# Designing a minibinder against the Slackia nitrous oxide-stimulated promoter protein

The site on this target, the nitrous oxide-stimulated promoter protein from Slackia, posed a problem of mixed chemistry. Its helices placed leucine, isoleucine, valine and phenylalanine alongside lysine and arginine, so a binder had to cover greasy surface while leaving positive charges with either water or a polar partner.

Target sequence: MVDHEKRSENSVDKTVERTYERLGKRIRDRFSDKAVARDIVTLGGMTEIYCADHHDPSERVPFESEATKAGVYPTRKIPSLCPSCAAHLRYGETRRALCRREPRPSCKTCANHCYEPEEAAWQRMAMAYAGPRALFRGHAIEAVRHLIQTRLR

Starting minibinder: NKEEFLEKHFFKDYKKQKKVIKKALEEIEYTLSKEEAVELVLDAMKEEYEEAYDEEYGSSSSSN

Structure prediction before any mutation:
Amino acid sequence: MVDHEKRSENSVDKTVERTYERLGKRIRDRFSDKAVARDIVTLGGMTEIYCADHHDPSERVPFESEATKAGVYPTRKIPSLCPSCAAHLRYGETRRALCRREPRPSCKTCANHCYEPEEAAWQRMAMAYAGPRALFRGHAIEAVRHLIQTRLR
Amino acid sequence: NKEEFLEKHFFKDYKKQKKVIKKALEEIEYTLSKEEAVELVLDAMKEEYEEAYDEEYGSSSSSN
């Protein structure tokens, strides 16, 4: 059980830990920004869709992070994730908080927070899988709002 | 191929997707008529599935 977290979670979570050590105040300050919080909750929901379809329900537990402790997620929106997906979500939370632009795979500022190719590929794959499926998986309102907003303008 | 992917994932559930979209629109502010908003969202979803296909099966395009 615990050993399964070490291989994929360890390096990602170490990156997250170092990010909080250097930029934690800036990250936590961003959790009160409504757009950041909404994007984080959306990312959590998308990660949950991917995790639920690819990982054993017995491995999925309620997610915990600095953002959940800060109340970013409504209680009913806290995803259940396996340890590996949880590590990816913690990583994505820090990137969202630090980025003042729309989410993009390329990010210039990466002092120990460089955009890793594997994380970029994972995020692209997971979001491409989850995005169109969000409609049926309890995230319909957010998915529809996003699609309308990107197409109206 | 892409057409078979769309048939399996988008068109197979078209009516169900439309029903869910109509329900979600009750909670969202928009300036279009409901029918126009439904069609806009369905078109956008088709594009999302096309992008998902390209990501999984096509040549990689890292700039998207």

The 64-residue binder met the target with two helices. The first lay against target Leu135, Phe136, Ile141 and Val144, and the second stretched from target Leu152 and Arg151 past Pro132 to Arg124. Throughout, residues numbered above 100 belong to the target and the rest to the binder.

All structures and binding effects described here were predicted by computer, and none was measured at the bench. Each trial was built on the best design so far, called the reference, and compared with it.

## Trial 1: Lys16 and Glu47

Histidine in place of Lys16, with aspartate in place of Glu47, reduced predicted binding. His16 still lay against target Phe136, and Asp47 kept the salt bridge to Arg151. Both side chains had less reach than before, but the unchanged partners offered no clear explanation. The starting design remained the reference.

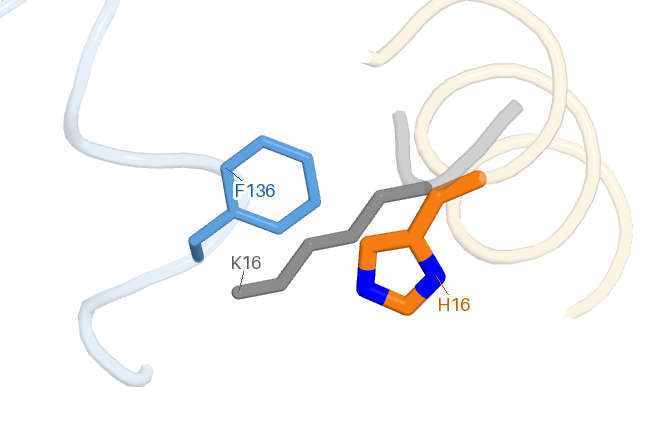
Histidine in place of Lys16 near target Phe136, with the old side chain gray, the new one orange and target residues blue. Each close-up shows one of several predicted models, with close polar atoms joined by dashes; some don't hold up in repeat predictions, and the text doesn't count them.

## Trial 2: Leu25 and Tyr49

With phenylalanine in place of Leu25 and methionine in place of Tyr49, the design was predicted to bind far worse. Leu25 had rested on target Val144 and Tyr49 on Pro132, but the variant could not be placed reliably. A rigid ring may have crowded Val144, or flexible methionine may have been a poor replacement for a flat face against proline.

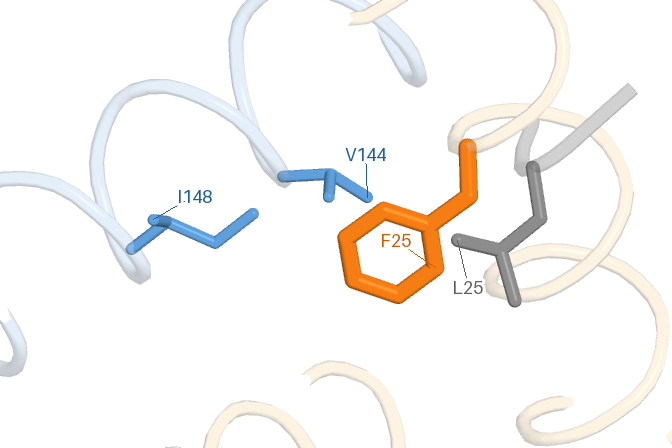
Phenylalanine in place of Leu25, with target Val144 and Ile148.

## Trial 3: Lys16 and Tyr49

Isoleucine in place of Lys16 and valine in place of Tyr49 underperformed badly in silico. The original residues had touched target Phe136 and Pro132, respectively, and no dependable complex emerged for the variant. Both replacements branch close to the backbone, which tends to weaken helices, and valine may also have been too short to cover Pro132.

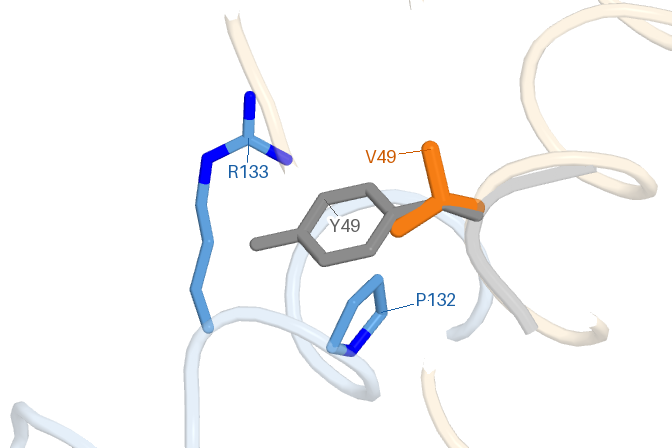
Valine in place of Tyr49, overlaid on the reference pose beside target Pro132 and Arg133.

## Trial 4: Leu40 and Val41

Tyrosine in place of Leu40 and alanine in place of Val41 came out behind in the prediction. Tyr40 kept leucine's contacts with target Arg151 and Leu152 and added hydrogen bonds to their backbone. However, where Val41 had nestled against Val144 and Ile148, alanine only grazed Leu147 and Ile148. The lost nonpolar packing plausibly outweighed the new hydrogen bonds, which had to compete with water.

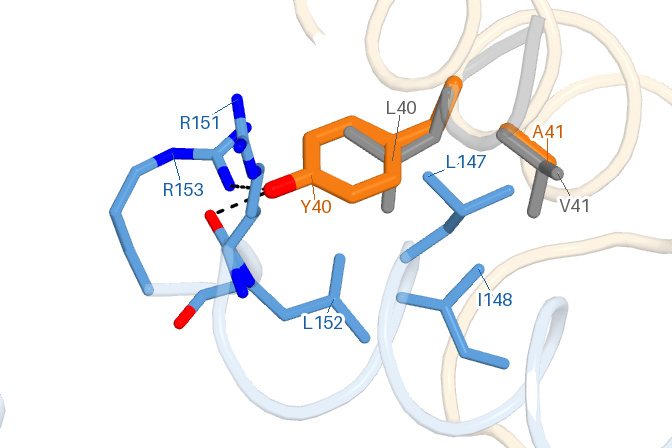
Tyrosine in place of Leu40 and alanine in place of Val41 near target Leu147, Ile148, Arg151 and Leu152, with the old binder overlaid on the new pose.

## Trial 5: Val41 and Glu55

Phenylalanine in place of Val41, together with glutamine in place of Glu55, sharply reduced predicted binding. Val41 had sat against target Val144 and Ile148, and Glu55 against Arg124 and Ala128, but the new arrangement was too uncertain to read. The ring may have been too bulky for valine's space, and removing a negative charge near arginine could also have hurt.

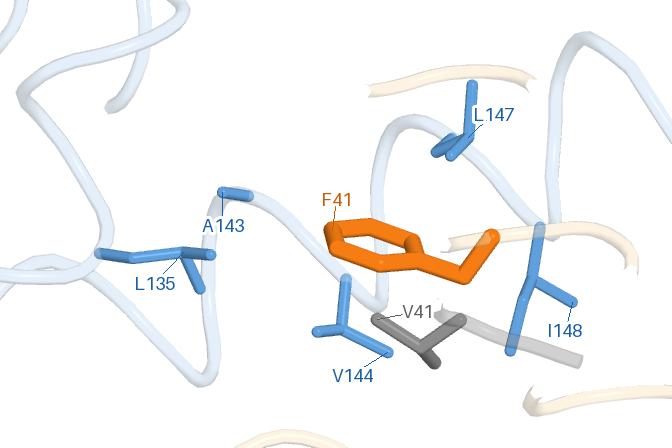
Phenylalanine in place of Val41 among target Leu135, Val144, Leu147 and Ile148.

## Trial 6: Gln17 and Tyr49

Methionine in place of Gln17 and phenylalanine in place of Tyr49 improved predicted binding, and this design became the reference. The partners stayed the same: target Leu135 and Phe136 for position 17, and Pro132 for position 49. Each substitution removed a polar group from a nonpolar contact while roughly preserving size. That probably made burial less costly, although the two contributions could not be separated.

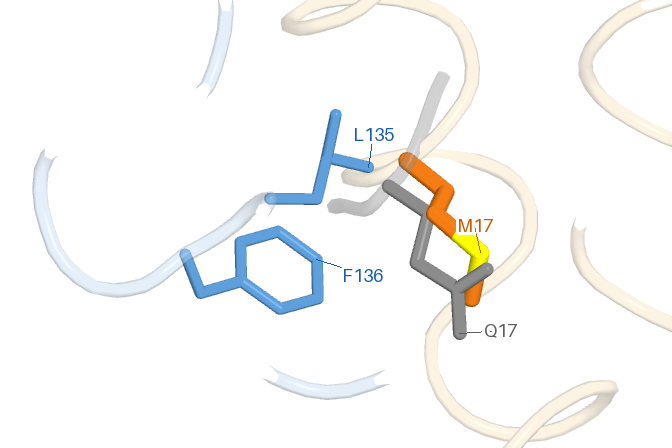
Methionine in place of Gln17 beside target Leu135 and Phe136.

## Trial 7: Asp13 and Ile21

The variant with alanine in place of Asp13 and leucine in place of Ile21 fell far behind in the prediction. Asp13 had contacted target Phe136, and Ile21 had contacted Leu135. With no trustworthy model of the new complex, the cause stayed unclear, though the shorter residue at 13 or the different branching at 21 could have disturbed the fit.

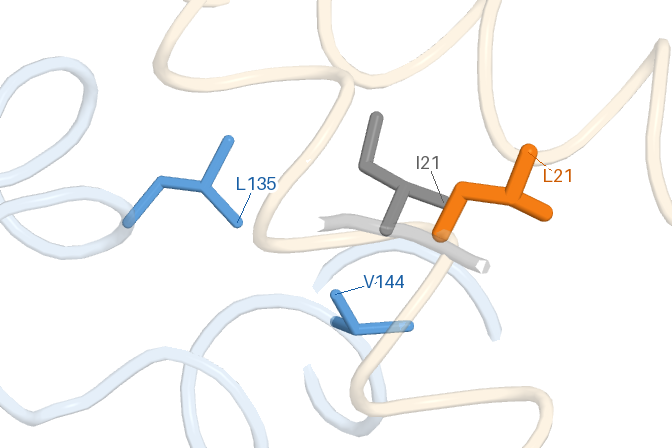
Leucine in place of Ile21, overlaid on the reference pose with target Leu135 and Val144.

## Trial 8: Ala24 and Glu48

Leucine in place of Ala24 and alanine in place of Glu48 gave much worse predicted binding, with no well-defined placement on the target. Ala24 had fitted against target Ala140, Ile141 and Val144, where there may have been little room for more than a methyl group. Shortening Glu48 also removed a side chain that had touched Pro132 and Leu147 and formed a salt bridge with Arg151.

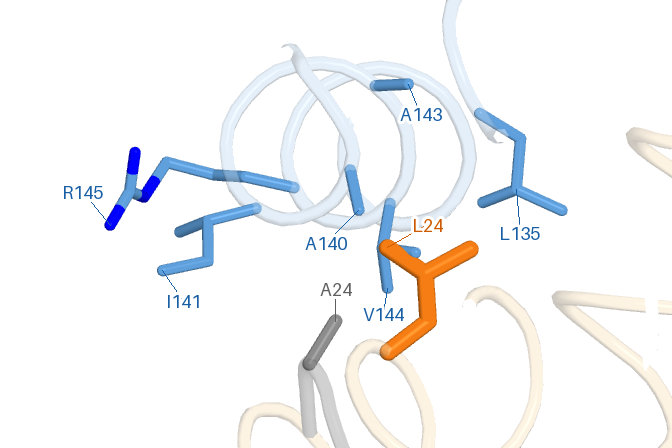
Leucine in place of Ala24, overlaid on the reference pose near target Ala140, Ile141 and Val144.

## Trial 9: Met17 and Phe49

Alanine in place of Met17 and tyrosine in place of Phe49 underperformed the reference in silico. Ala17 still touched target Phe136 but no longer reached Leu135, while the restored tyrosine stayed on Pro132. Elsewhere, binder Met45 lost Leu147 and Glu55 lost Ala128. The result was consistent with a preference for nonpolar coverage, but again both positions had changed together.

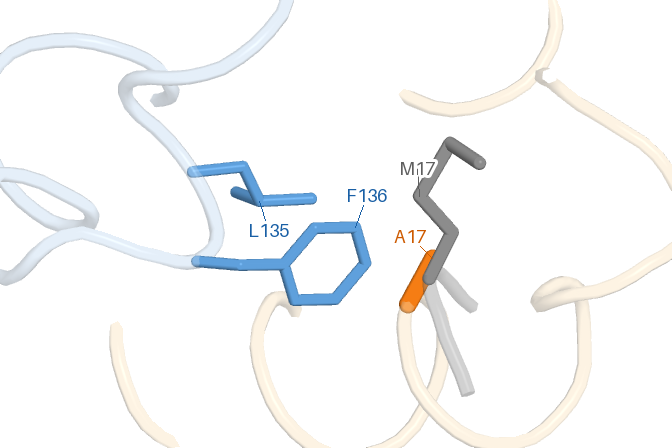
Alanine in place of Met17, with target Leu135 and Phe136.

## Trial 10: Ala44 and Glu55

Glycine in place of Ala44 and methionine in place of Glu55 left predicted binding essentially unchanged. Glycine only brushed target Leu147 and Arg151, against which alanine had packed, while binder Ile21 gained a contact with Val144. Met55 covered Arg124, Met125 and Ala128 just as glutamate had. The effects may have been small or may have cancelled, and the design from trial 6 remained the reference.

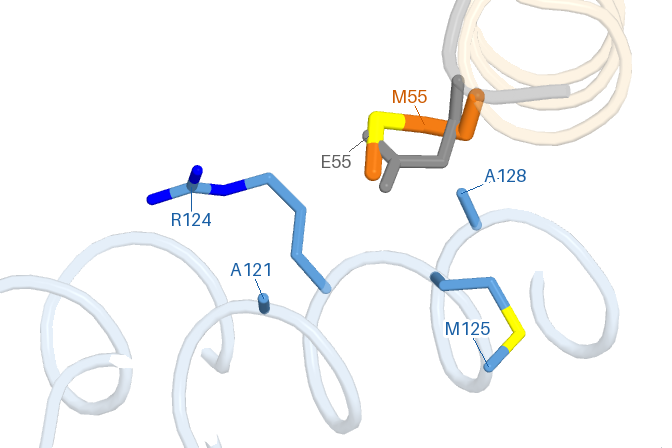
Methionine in place of Glu55 near target Arg124, Met125 and Ala128.

## Trial 11: Lys16 and Phe49

With arginine in place of both Lys16 and Phe49, predicted binding was greatly reduced. The old residues had leaned on target Phe136 and Pro132, and the variant's contacts could not be established. Position 16 kept its charge, so the more drastic change was at 49, where a cation replaced a nonpolar ring facing an already basic site. That made it a likely but unproven cause.

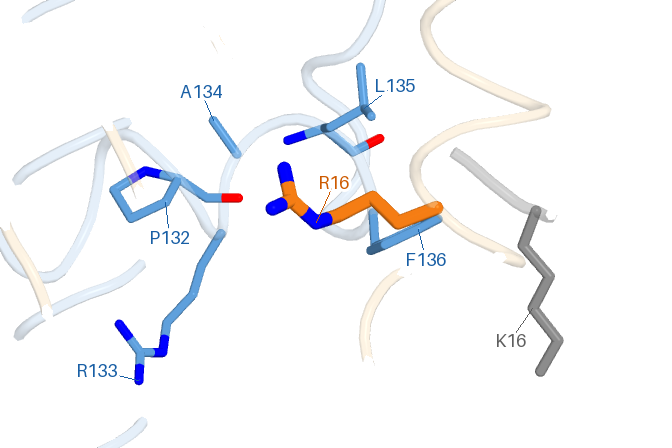
Arginine in place of Lys16, overlaid on the reference pose beside target Pro132 through Phe136.

## Trial 12: Ile21 and Phe49

Asparagine in place of Ile21 and valine in place of Phe49 were predicted to bind far worse, and no convincing bound arrangement appeared. A polar amide was probably a poor partner for target Leu135, which isoleucine had covered. Valine again removed the ring from Pro132. Methionine, valine and arginine at 49 had each accompanied a large loss, though always alongside a second substitution.

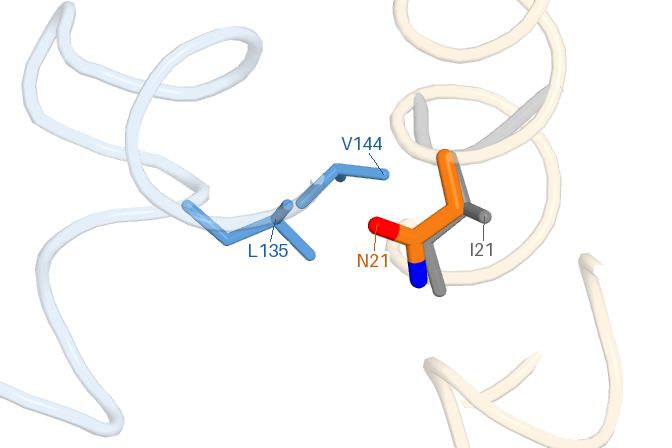
Asparagine in place of Ile21, overlaid on the reference pose with target Leu135 and Val144.

## Trial 13: Ala44 and Glu48

Glycine in place of Ala44 and asparagine in place of Glu48 came out ahead in the prediction, and both were carried forward. Asn48 gave up glutamate's contact with target Leu147 and its salt bridge to Arg151, settling against Gly131 and Pro132. As in trial 10, Gly44 made only faint contact and binder Ile21 gained Val144.

Since glycine had been part of a neutral pair earlier, asparagine seemed the likelier contributor, perhaps because a short, uncharged amide suited the surface around Gly131. It was never tested alone, however.

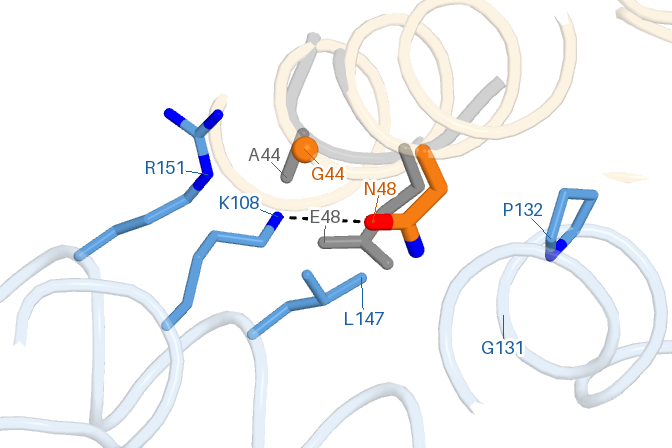
Asparagine in place of Glu48 and glycine in place of Ala44, with target Lys108, Gly131, Pro132, Leu147 and Arg151.

## Trial 14: Lys15 and Ala52

Proline in place of Lys15 and valine in place of Ala52 heavily underperformed in silico, leaving the binder's position in doubt. Lys15 had made no consistent target contact, but proline lacks the backbone hydrogen that a helix relies on and may have disrupted the fold. Ala52 had sat against target Pro132, where valine's extra bulk might also have interfered.

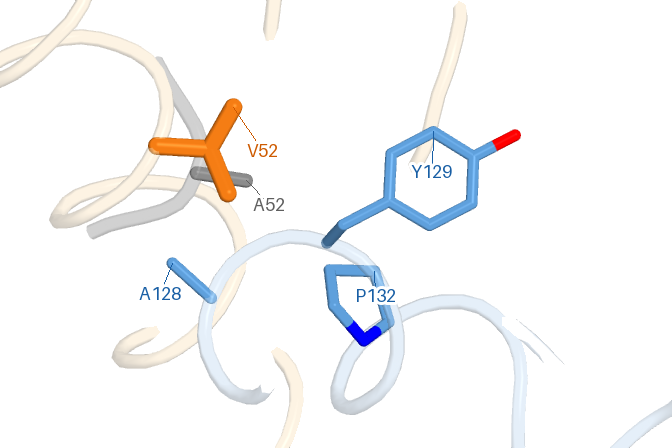
Valine in place of Ala52, overlaid on the reference pose near target Ala128, Tyr129 and Pro132.

## Trial 15: Ile28 and Leu40

Valine in place of Ile28 and phenylalanine in place of Leu40 reduced predicted binding. In the binder's loop, Val28 kept target Arg145 but lost Ile141 and Val144. Phe40 retained Arg151 and Leu152 and added Ile148, which binder Leu25 now also reached. As in trial 4, extra contacts from a ring at 40 apparently failed to make up for trimming another hydrophobic residue.

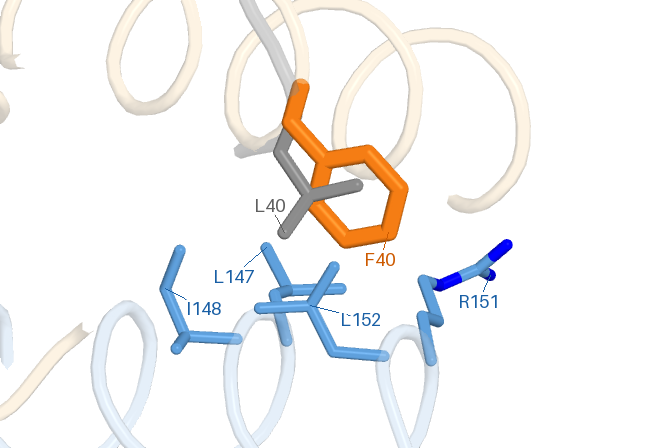
Phenylalanine in place of Leu40 beside target Leu147, Ile148, Arg151 and Leu152.

## Trial 16: Asp43 and Glu51

The design with glutamate in place of Asp43 and phenylalanine in place of Glu51 outperformed the reference in silico and replaced it. Asp43 had scarcely reached target Arg151, whereas glutamate, one methylene longer, formed a salt bridge. Phe51 traded a salt bridge with Lys108 for packing across Lys108, Arg124, Met127 and Ala128. Nearby, binder Ala52 gained Ala128, and Glu55 gained packing against Arg124 while losing Met125.

Lysine and arginine have long hydrocarbon stems, which could explain how a ring suited this charged patch. Either substitution, or both, may have supplied the gain.

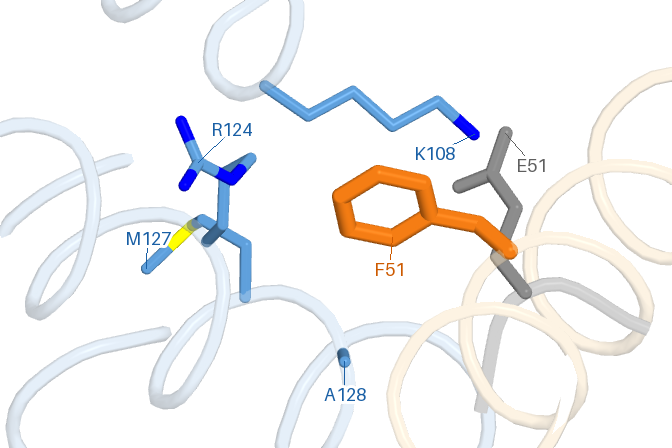
Phenylalanine in place of Glu51 among target Lys108, Arg124, Met127 and Ala128.

## Trial 17: Val20 and Glu55

Alanine in place of Val20 and methionine in place of Glu55 were predicted to bind worse and were not kept. Ala20 only skimmed target Leu135 and Phe136, which valine had covered. Met55 still touched Arg124 and Ala128 but could not keep glutamate's salt bridge to Arg124, and the bridge from binder Glu43 to Arg151 also disappeared. Methionine had seemed tolerable in trial 10, so the loss may have come from position 20, or from an ion pair that Glu55 had not made in that earlier reference.

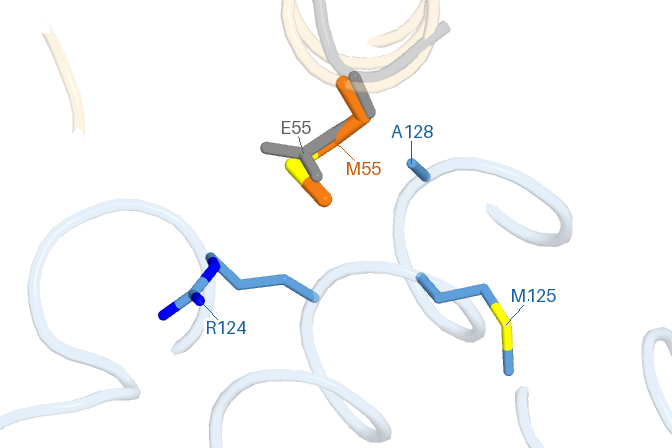
Methionine in place of Glu55, with target Arg124, Met125 and Ala128.

## What the predictions favored

The best design came from trial 16. It carried Met17, Glu43, Gly44, Asn48, Phe49 and Phe51, had a confidently modelled interface, and was predicted to bind far better than the starting design.

Final sequence: NKEEFLEKHFFKDYKKMKKVIKKALEEIEYTLSKEEAVELVLEGMKENFEFAYDEEYGSSSSSN

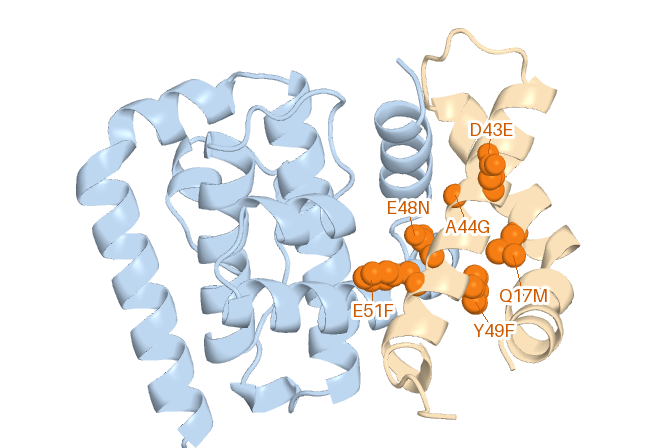
The whole final complex, with the target pale blue, the binder pale orange and the side chains that differ from the start as orange spheres.

The predictions favored a closely fitted nonpolar core. Binder Met17, Val20 and Ile21 covered the patch at target Leu135 and Phe136, with Lys16 alongside. Small Ala24 and aliphatic Leu25, Ile28 and Val41 surrounded Val144, Met45 spanned Pro132, Leu135 and Leu147, and Leu32 and Leu40 met Leu152. Further along, the preferred combination had an aromatic ring at 49 against Pro132, a small residue at 52, phenylalanine at 51 near Met127, and asparagine at 48, which in the final model hydrogen-bonded to Lys108.

Around that core, the predictions favored acids long enough to reach the target's arginines: Glu43 and Glu47 for Arg151, and Glu55 for Arg124. Not every salt bridge needed keeping, since those at 48 and 51 were lost in designs with improved predicted binding.

They disfavored designs that shortened the hydrophobic residues at 17, 20, 28 or 41, added bulk at 24, 25, 41 or 52, replaced Ile21, removed the ring at 49, or put proline inside a helix. Because every substitution was tested as part of a pair, these preferences for individual positions remained inferences.